The target was large ribosomal subunit protein uL22 from Planctomycetota: MKFYAIHKYARITPRKARYVVDMIRNKTANEALEILATVPKRASYFVKKVLNSAVANAAQQEGIKLGNLFVREAKVHGGPTLKRYRPGPMGRAMGILKHTSHIEITLVEKAPEVEKPKDKAAKAKKDQKAETKKDKRGE

The starting binder was an antibody Fv, numbered sequentially along each chain: VH: QVQLQQSGAELSKPGASVKMSCKASGYTFDNHEIHWIKQRPGQGLEWIGYIGLEYGGTEYNQNFKDKATLTADKSSSTAYMELSSLTSEDSAVYYCARFVRDRSYWGQGTTLTVSS VL: DIQLTQSPSSLAVSAGDNVTMSCKSSQSLLFKVLKINVLAWYQQKPGQSPKLLIYWADKRASGVPDRFTGSGSGTDFTLTISRVQVEDLAIYYCHQQYSPFTFGGGTKLEIK

Structure prediction before any mutation:
């Protein structure tokens, strides 16, 4: 089960936002929040807002185990670039680009992976790898 | 209303296996997990494990990994628990339950008696 | 594994008394993102299945009288029953669904 949130039109460059989201990928929701609290970057504010929204969505699900929520995907997309102008040399207008970002977080609940011991040896390694790979890059 | 109906009482011998059922009826939410809980006479509640009806995934209390096997039939909304290698310590009431944030639903319990 | 330790194991009081019982967790049950404690209290009357009283440490489930109050945070939690009534005779369990699932050992409440 995946739980999703996005913050569009964040007034932060994609590069700065990516720096922060890369720190929280594959962390629990609690760990991610702790990391964001220690990062003194403006992007942390936006990423924290997205994390809180994704967690709120997950918390509405029946039987959700909040301690098992992991950040599976944390993506930043380039948003619209705003153009501004100001006077430059010899009366010419000089362009100024104001980049925006779309910040997206997908949470997953850790899938149960423990089976009865009689079946465990044959499938455990395969299922763990397949489960981790599928969860990491989503569907 | 959501209801959990468990199978009837079981009488078994040491060394045997028993399989009990928990049928869910009524409206249910997306994440359909059925938990199993053991309660020996005069004792507290022990969590055995759960099975997700949608994915068939299981998680077990370490103490029950070699004792209990959880299965489910999604089409009939029925969860099953099989207990193997029965001993007198397996004599207990076994509950199935669903835990929702602000509500819980419990079956009536299945009493298992293991006698030599 | 998160262990829950309840105390006392039993107590006996007169109808009308106030009672307090404790649940201590080996690890914090605080989910920091939402600032909620993932702990519940259950009442099990003789011969019955358990019944939810309190969720998220301090929220009463629907239909639960307001004389039942949950409190606490992190690792220390309390259930208080004001003006205990005869029908409150039960065993009270704390339960966590933070990761994985556990029950406390229970506190048996008897009415003199």
């Amino acid at each position: 089960m995946k739980f999703y949130a996005i913050h569009k039109y964040a007034r932060i460059t994609p590069r700065k936002a990516r720096y922060v989201v890369d720190m929280i990928r594959n962390k629990t929701a609690n760990e991610a929040l702790e990391i964001l609290a220690t990062v003194p970057k403006r992007a942390s504010y936006f990423v924290k807002k997205v994390l809180n929204s994704a967690v709120a969505n997950a918390a509405q699900q029946e039987g959700i185990k909040l301690g098992n929520l992991f950040v599976r995907e944390a993506k930043v997309h380039g948003g619209p670039t705003l153009k501004r102008y100001r006077p430059g040399p010899m009366g010419r207008a000089m362009g100024i680009l104001k980049h925006t970002s779309h910040i997206e977080i997908t949470l997953v609940e850790k899938a149960p992976e423990v089976e009865k011991p009689k079946d465990k040896a044959a499938k455990a390694k395969k299922d763990q790898k397949a489960e981790t790979k599928k969860d990491k890059r989503g569907e | 209303q959501v209801q959990l109906q468990q199978s009837g009482a079981e009488l078994s011998k040491p060394g045997a296996s028993v399989k009990m059922s928990c049928k869910a009826s009524g409206y249910t939410f997306d994440n359909h997990e059925i938990h199993w809980i053991k309660q020996r006479p005069g004792q507290g509640l022990e969590w055995i494990g759960y099975i997700g009806l949608e994915y068939g995934g299981t998680e077990y209390n370490q103490n029950f990994k070699d004792k209990a096997t959880l299965t489910a039939d999604k089409s009939s909304s029925t969860a099953y628990m099989e207990l193997s290698s029965l001993t007198s310590e397996d004599s207990a009431v076994y509950y199935c339950a669903r835990f929702v944030r602000d509500r819980s639903y419990w079956g009536q319990g299945t009493t298992l008696t293991v006698s030599s | 594994d998160i262990q829950l330790t309840q105390s006392p194991s039993s107590l006996a009081v007169s109808a009308g008394d106030n009672v307090t019982m404790s649940c201590k967790s080996s690890q914090s049950l605080l989910f920091k993102v939402l600032k909620i404690n993932v702990l519940a209290w259950y009442q099990q009357k003789p011969g019955q299945s358990p019944k939810l009283l309190i969720y998220w440490a301090d929220k009463r489930a629907s239909g639960v009288p307001d004389r039942f109050t949950g409190s606490g945070s992190g690792t220390d939690f309390t259930l208080t029953i004001s003006r205990v009534q005869v029908e409150d005779l039960a065993i009270y369990y704390c339960h966590q669904q933070y990761s994985p699932f556990t029950f406390g050992g229970g506190t048996k409440l008897e009415i003199k």

The site on the target combined a nonpolar patch (Ala29, Leu33, Val55 and Leu66), its polar neighbors Asn30 and Glu34, and a loop running from Gln61 to Asn68. Light CDR-L1 covered the patch, while light CDR-L3 and the heavy chain met the loop. All structures and binding effects described here were computed, and none was measured.

The first design carried light Gln97Met, at a CDR-L3 glutamine that only grazed target Lys65. It ranked higher than the start and became the incumbent, the base for further mutation. The pose shifted, and the methionine brushed target Ile64 and Lys65, contacts too marginal to explain the gain.

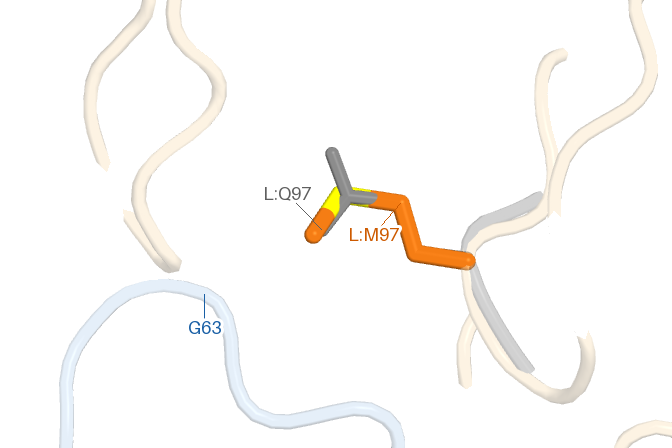
Light Gln97Met is shown with target Gly63, with the old side chain gray, the new one orange and the target blue. Only one of the repeated predictions is pictured each time, with dashes for its possible hydrogen bonds; a bond that most other predictions lack is treated as absent in the text.

Light Phe101Gln replaced a CDR-L3 ring that lay against target Lys65. The design was predicted to bind far worse than the incumbent and could not be placed reliably on the target. The lysine's hydrocarbon stem probably needed a nonpolar partner, which an amide would not supply.

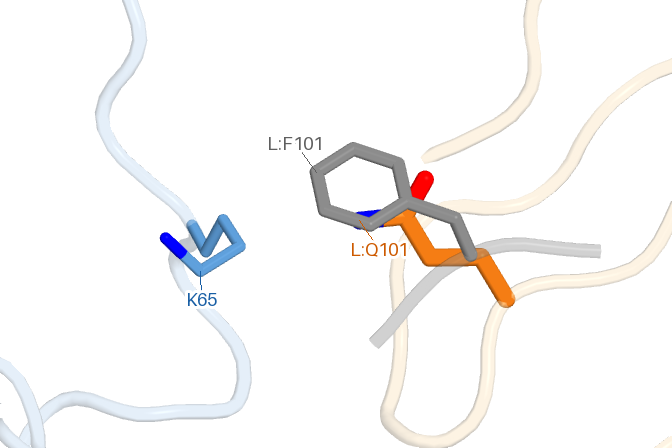
Light Phe101Gln is shown with target Lys65.

Heavy Val100Ile enlarged a CDR-H3 residue that rested on target Glu62. The ranking was essentially unchanged, and valine was kept. Isoleucine met the same glutamate in a shifted pose, so its extra carbon apparently added little.

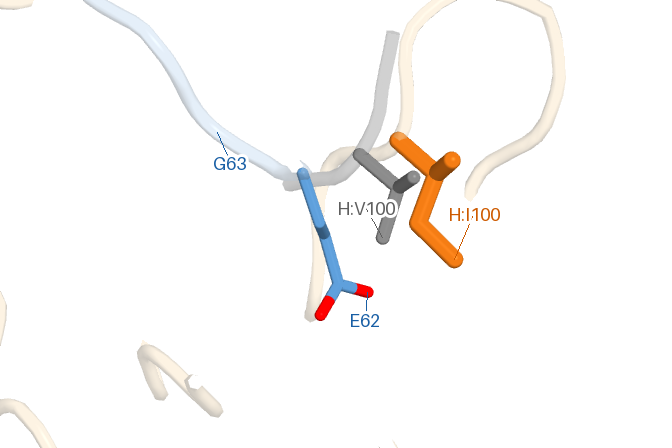
Heavy Val100Ile appears beside target Glu62 and Gly63.

In CDR-L1, light Leu34Tyr altered a side chain in contact with target Val55. The mutation was computed to be strongly unfavorable, and no dependable binding mode emerged. A longer, rigid ring with a polar tip may have fitted poorly against the target helix.

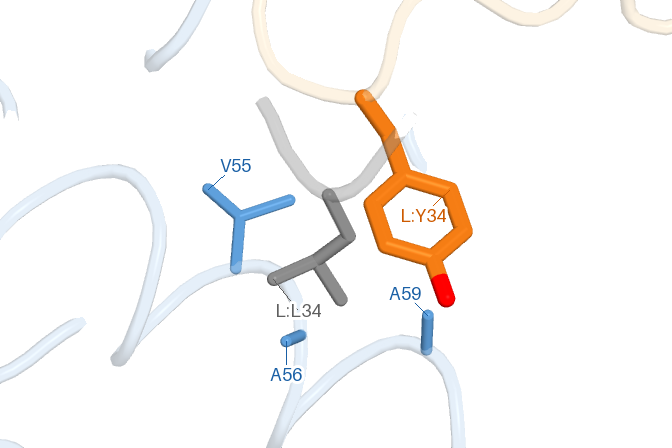
Light Leu34Tyr is drawn with target Val55, Ala56 and Ala59.

Light Phe31Gly removed the CDR-L1 ring that spanned target Ala29, Val55 and Leu66. This design ranked far lower, and its position on the target was uncertain. Glycine presumably left the nonpolar patch uncovered and may also have loosened the binder's loop.

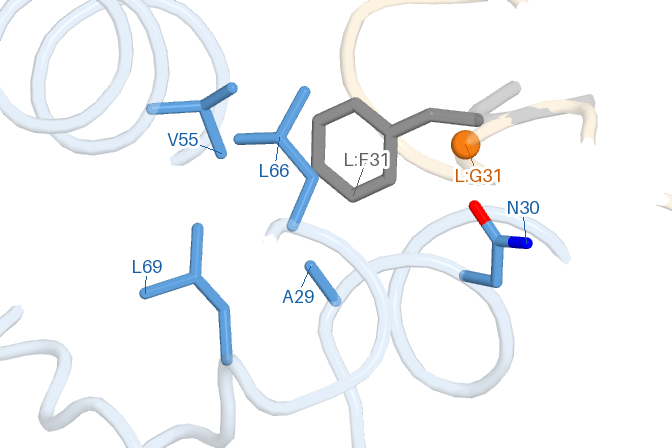
Light Phe31Gly is laid onto the incumbent's pose, with target Ala29, Asn30, Val55, Leu66 and Leu69.

Light Phe101Tyr added a hydroxyl to the ring adjoining target Lys65. The result was inferior by the score, and phenylalanine stayed. Tyrosine retained the lysine contact, although the pose moved. Together with the larger loss for glutamine, this suggested that a ring was useful here and that added polarity carried a cost.

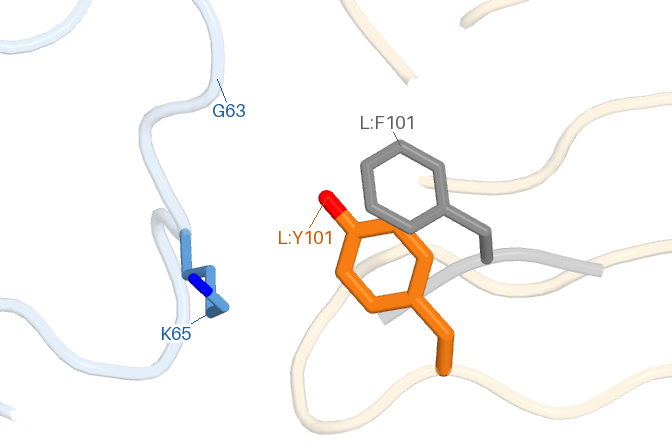
Light Phe101Tyr appears with target Gly63 and Lys65.

Light Lys32Val changed a CDR-L1 lysine that formed a salt bridge with target Glu34, leaned on target Asn30 and hydrogen-bonded to that asparagine through its own backbone. Predicted binding was much worse, with no well-defined complex. Loss of the charge pair was a likely cause, since valine is short and neutral.

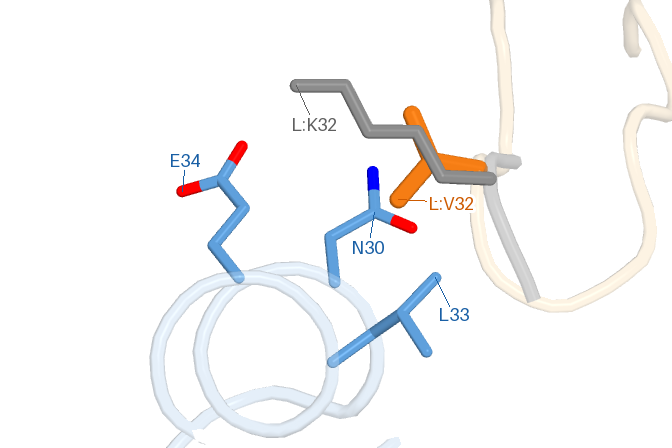
Light Lys32Val is superposed on the incumbent's pose, with target Asn30, Leu33 and Glu34.

Light Lys32Gly removed altogether the same side chain that had engaged target Asn30 and Glu34. It ranked far below the incumbent and gave no trustworthy pose. Because glycine adds no bulk, crowding by valine could not account for both results, which pointed to the missing lysine interactions.

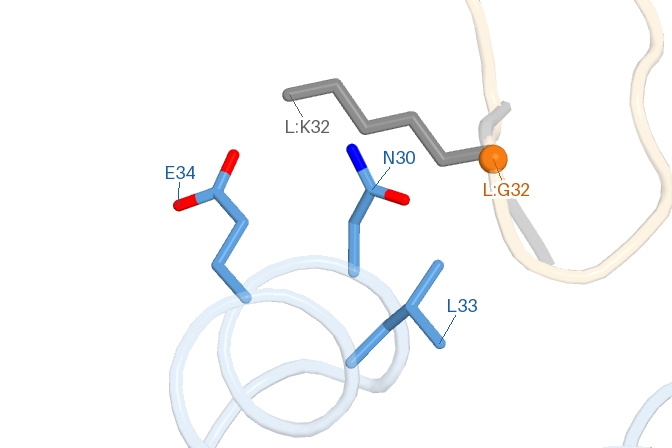
Light Lys32Gly is shown with target Asn30, Leu33 and Glu34.

Light Val33Asp substituted the CDR-L1 valine seated among target Ala29, Leu33, Asn52 and Val55. The change was computed to be highly unfavorable, leaving the binder without a reliable placement. Burying a carboxylate in this mostly nonpolar spot would probably strip its water with little compensation.

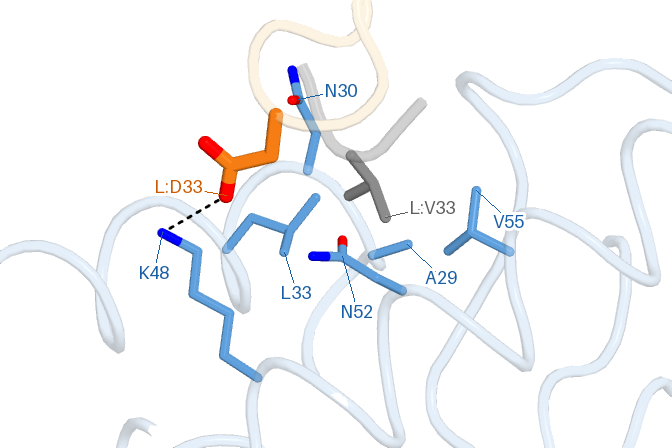
Light Val33Asp is drawn among target Ala29, Asn30, Leu33, Lys48, Asn52 and Val55.

Light Val33Pro put a cyclic residue where that valine touched target Ala29, Leu33, Asn52 and Val55. The design was superior by the score and became the incumbent, now carrying light Gln97Met/Val33Pro. In the shifted pose, proline kept the three nonpolar contacts but not the one with target Asn52, and light Met97 settled against target Gly63. Proline may have stiffened CDR-L1 in a suitable shape while preserving its nonpolar surface.

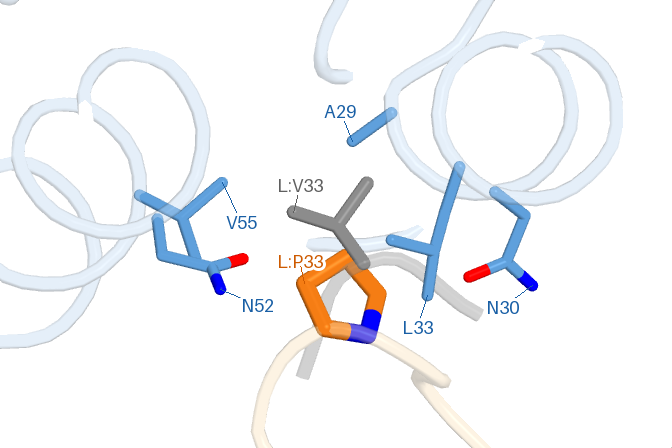
Light Val33Pro is drawn among target Ala29, Asn30, Leu33, Asn52 and Val55.

Heavy Val100Phe introduced an aromatic ring at the position contacting target Glu62. It ranked about level with the new incumbent and was not adopted. The ring still met the glutamate, but the pose moved and heavy Arg101 lost its hydrogen bond to the backbone of target Ala59. As with isoleucine, extra bulk seemed to be tolerated without benefit.

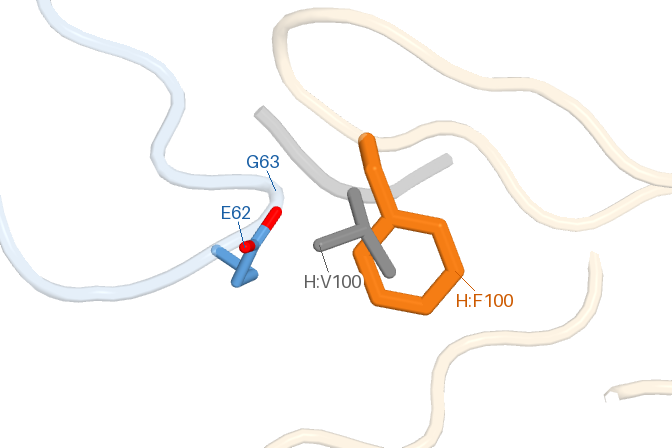
Heavy Val100Phe appears beside target Glu62 and Gly63.

Light Tyr98Phe took the hydroxyl from a CDR-L3 tyrosine that hydrogen-bonded to target Asn30 and lay against target Gly67, with which it shared a backbone hydrogen bond. The design was predicted to bind worse. Both interactions with the glycine survived a shift in pose, but the bond to target Asn30 disappeared, as did one between light Ser99 and target Asn68. The hydroxyl therefore appeared to help align CDR-L3.

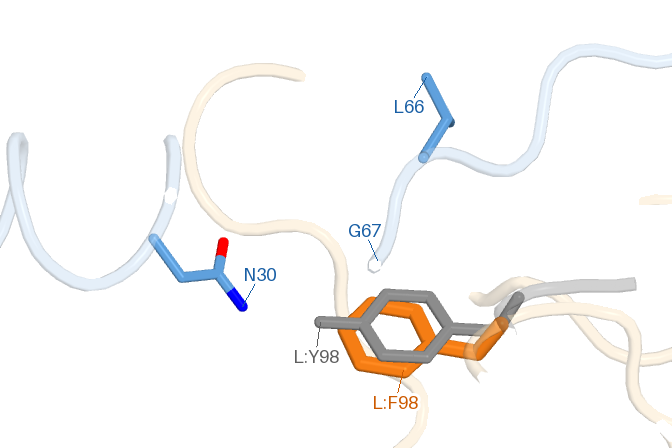
Light Tyr98Phe is shown with target Asn30, Leu66 and Gly67.

Light Leu30Gln altered a CDR-L1 residue that bonded to target Asn30 through its backbone alone. The computed effect was roughly neutral, and leucine was retained. That hydrogen bond persisted, probably because it needed no particular side chain. As the pose adjusted, light Lys32 and Tyr98 gained packing against target Glu34 and Leu66, respectively, while light Ile36 left target Leu66 and heavy Arg101 lost its bond to target Ala59.

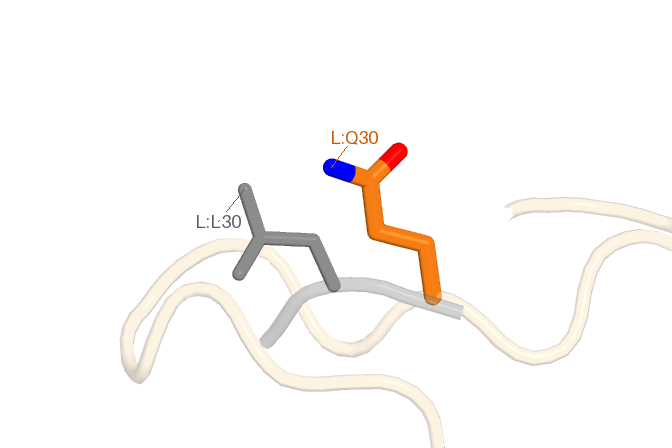
Light Leu30Gln is shown with no target residue near enough to be drawn.

Light Lys32Tyr placed an aromatic side chain where lysine paired with target Glu34 and touched target Asn30. It ranked far lower than the incumbent. In an altered pose, tyrosine kept the backbone bond to the asparagine and lay against target Leu33, but the salt bridge was gone. Large losses with three dissimilar neutral residues suggested that the positive charge mattered most.

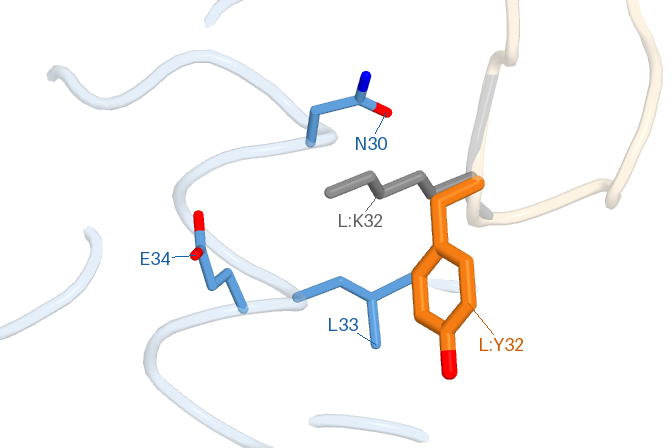
Light Lys32Tyr appears with target Asn30, Leu33 and Glu34.

The best design overall was light Gln97Met/Val33Pro, which ranked far higher than the start and had an interface predicted with moderate confidence: VH: QVQLQQSGAELSKPGASVKMSCKASGYTFDNHEIHWIKQRPGQGLEWIGYIGLEYGGTEYNQNFKDKATLTADKSSSTAYMELSSLTSEDSAVYYCARFVRDRSYWGQGTTLTVSS VL: DIQLTQSPSSLAVSAGDNVTMSCKSSQSLLFKPLKINVLAWYQQKPGQSPKLLIYWADKRASGVPDRFTGSGSGTDFTLTISRVQVEDLAIYYCHQMYSPFTFGGGTKLEIK

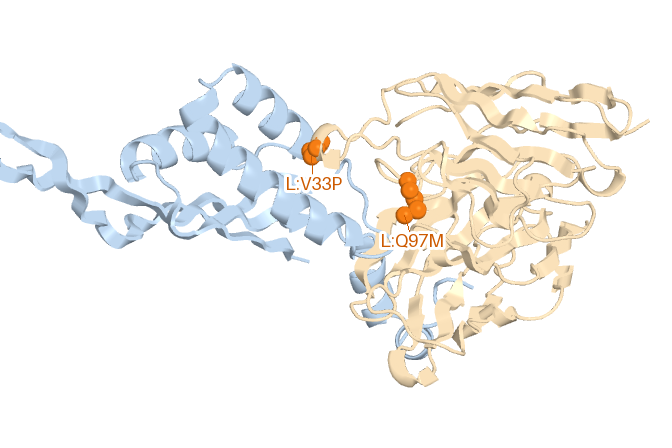
The whole final complex is shown with the target pale blue, the binder pale orange and light Met97 and Pro33 as orange spheres.

The predictions favored a binder whose light chain covered the target's nonpolar patch with a ring at Phe31, a compact nonpolar residue at position 33 (proline over valine) and an aliphatic Leu34. They also favored light Lys32 opposite target Glu34, the light Tyr98 hydroxyl at target Asn30, and light Phe101 against target Lys65. Methionine was preferred to glutamine at light 97 for unclear reasons, whereas heavy 100 and light 30 tolerated the mutations tried without gain. The changes to avoid, by these predictions, all lay in the light chain: losing the ring at 31, the charge at 32 or the hydroxyl at 98, and introducing an acid at 33, tyrosine at 34 or polarity at 101.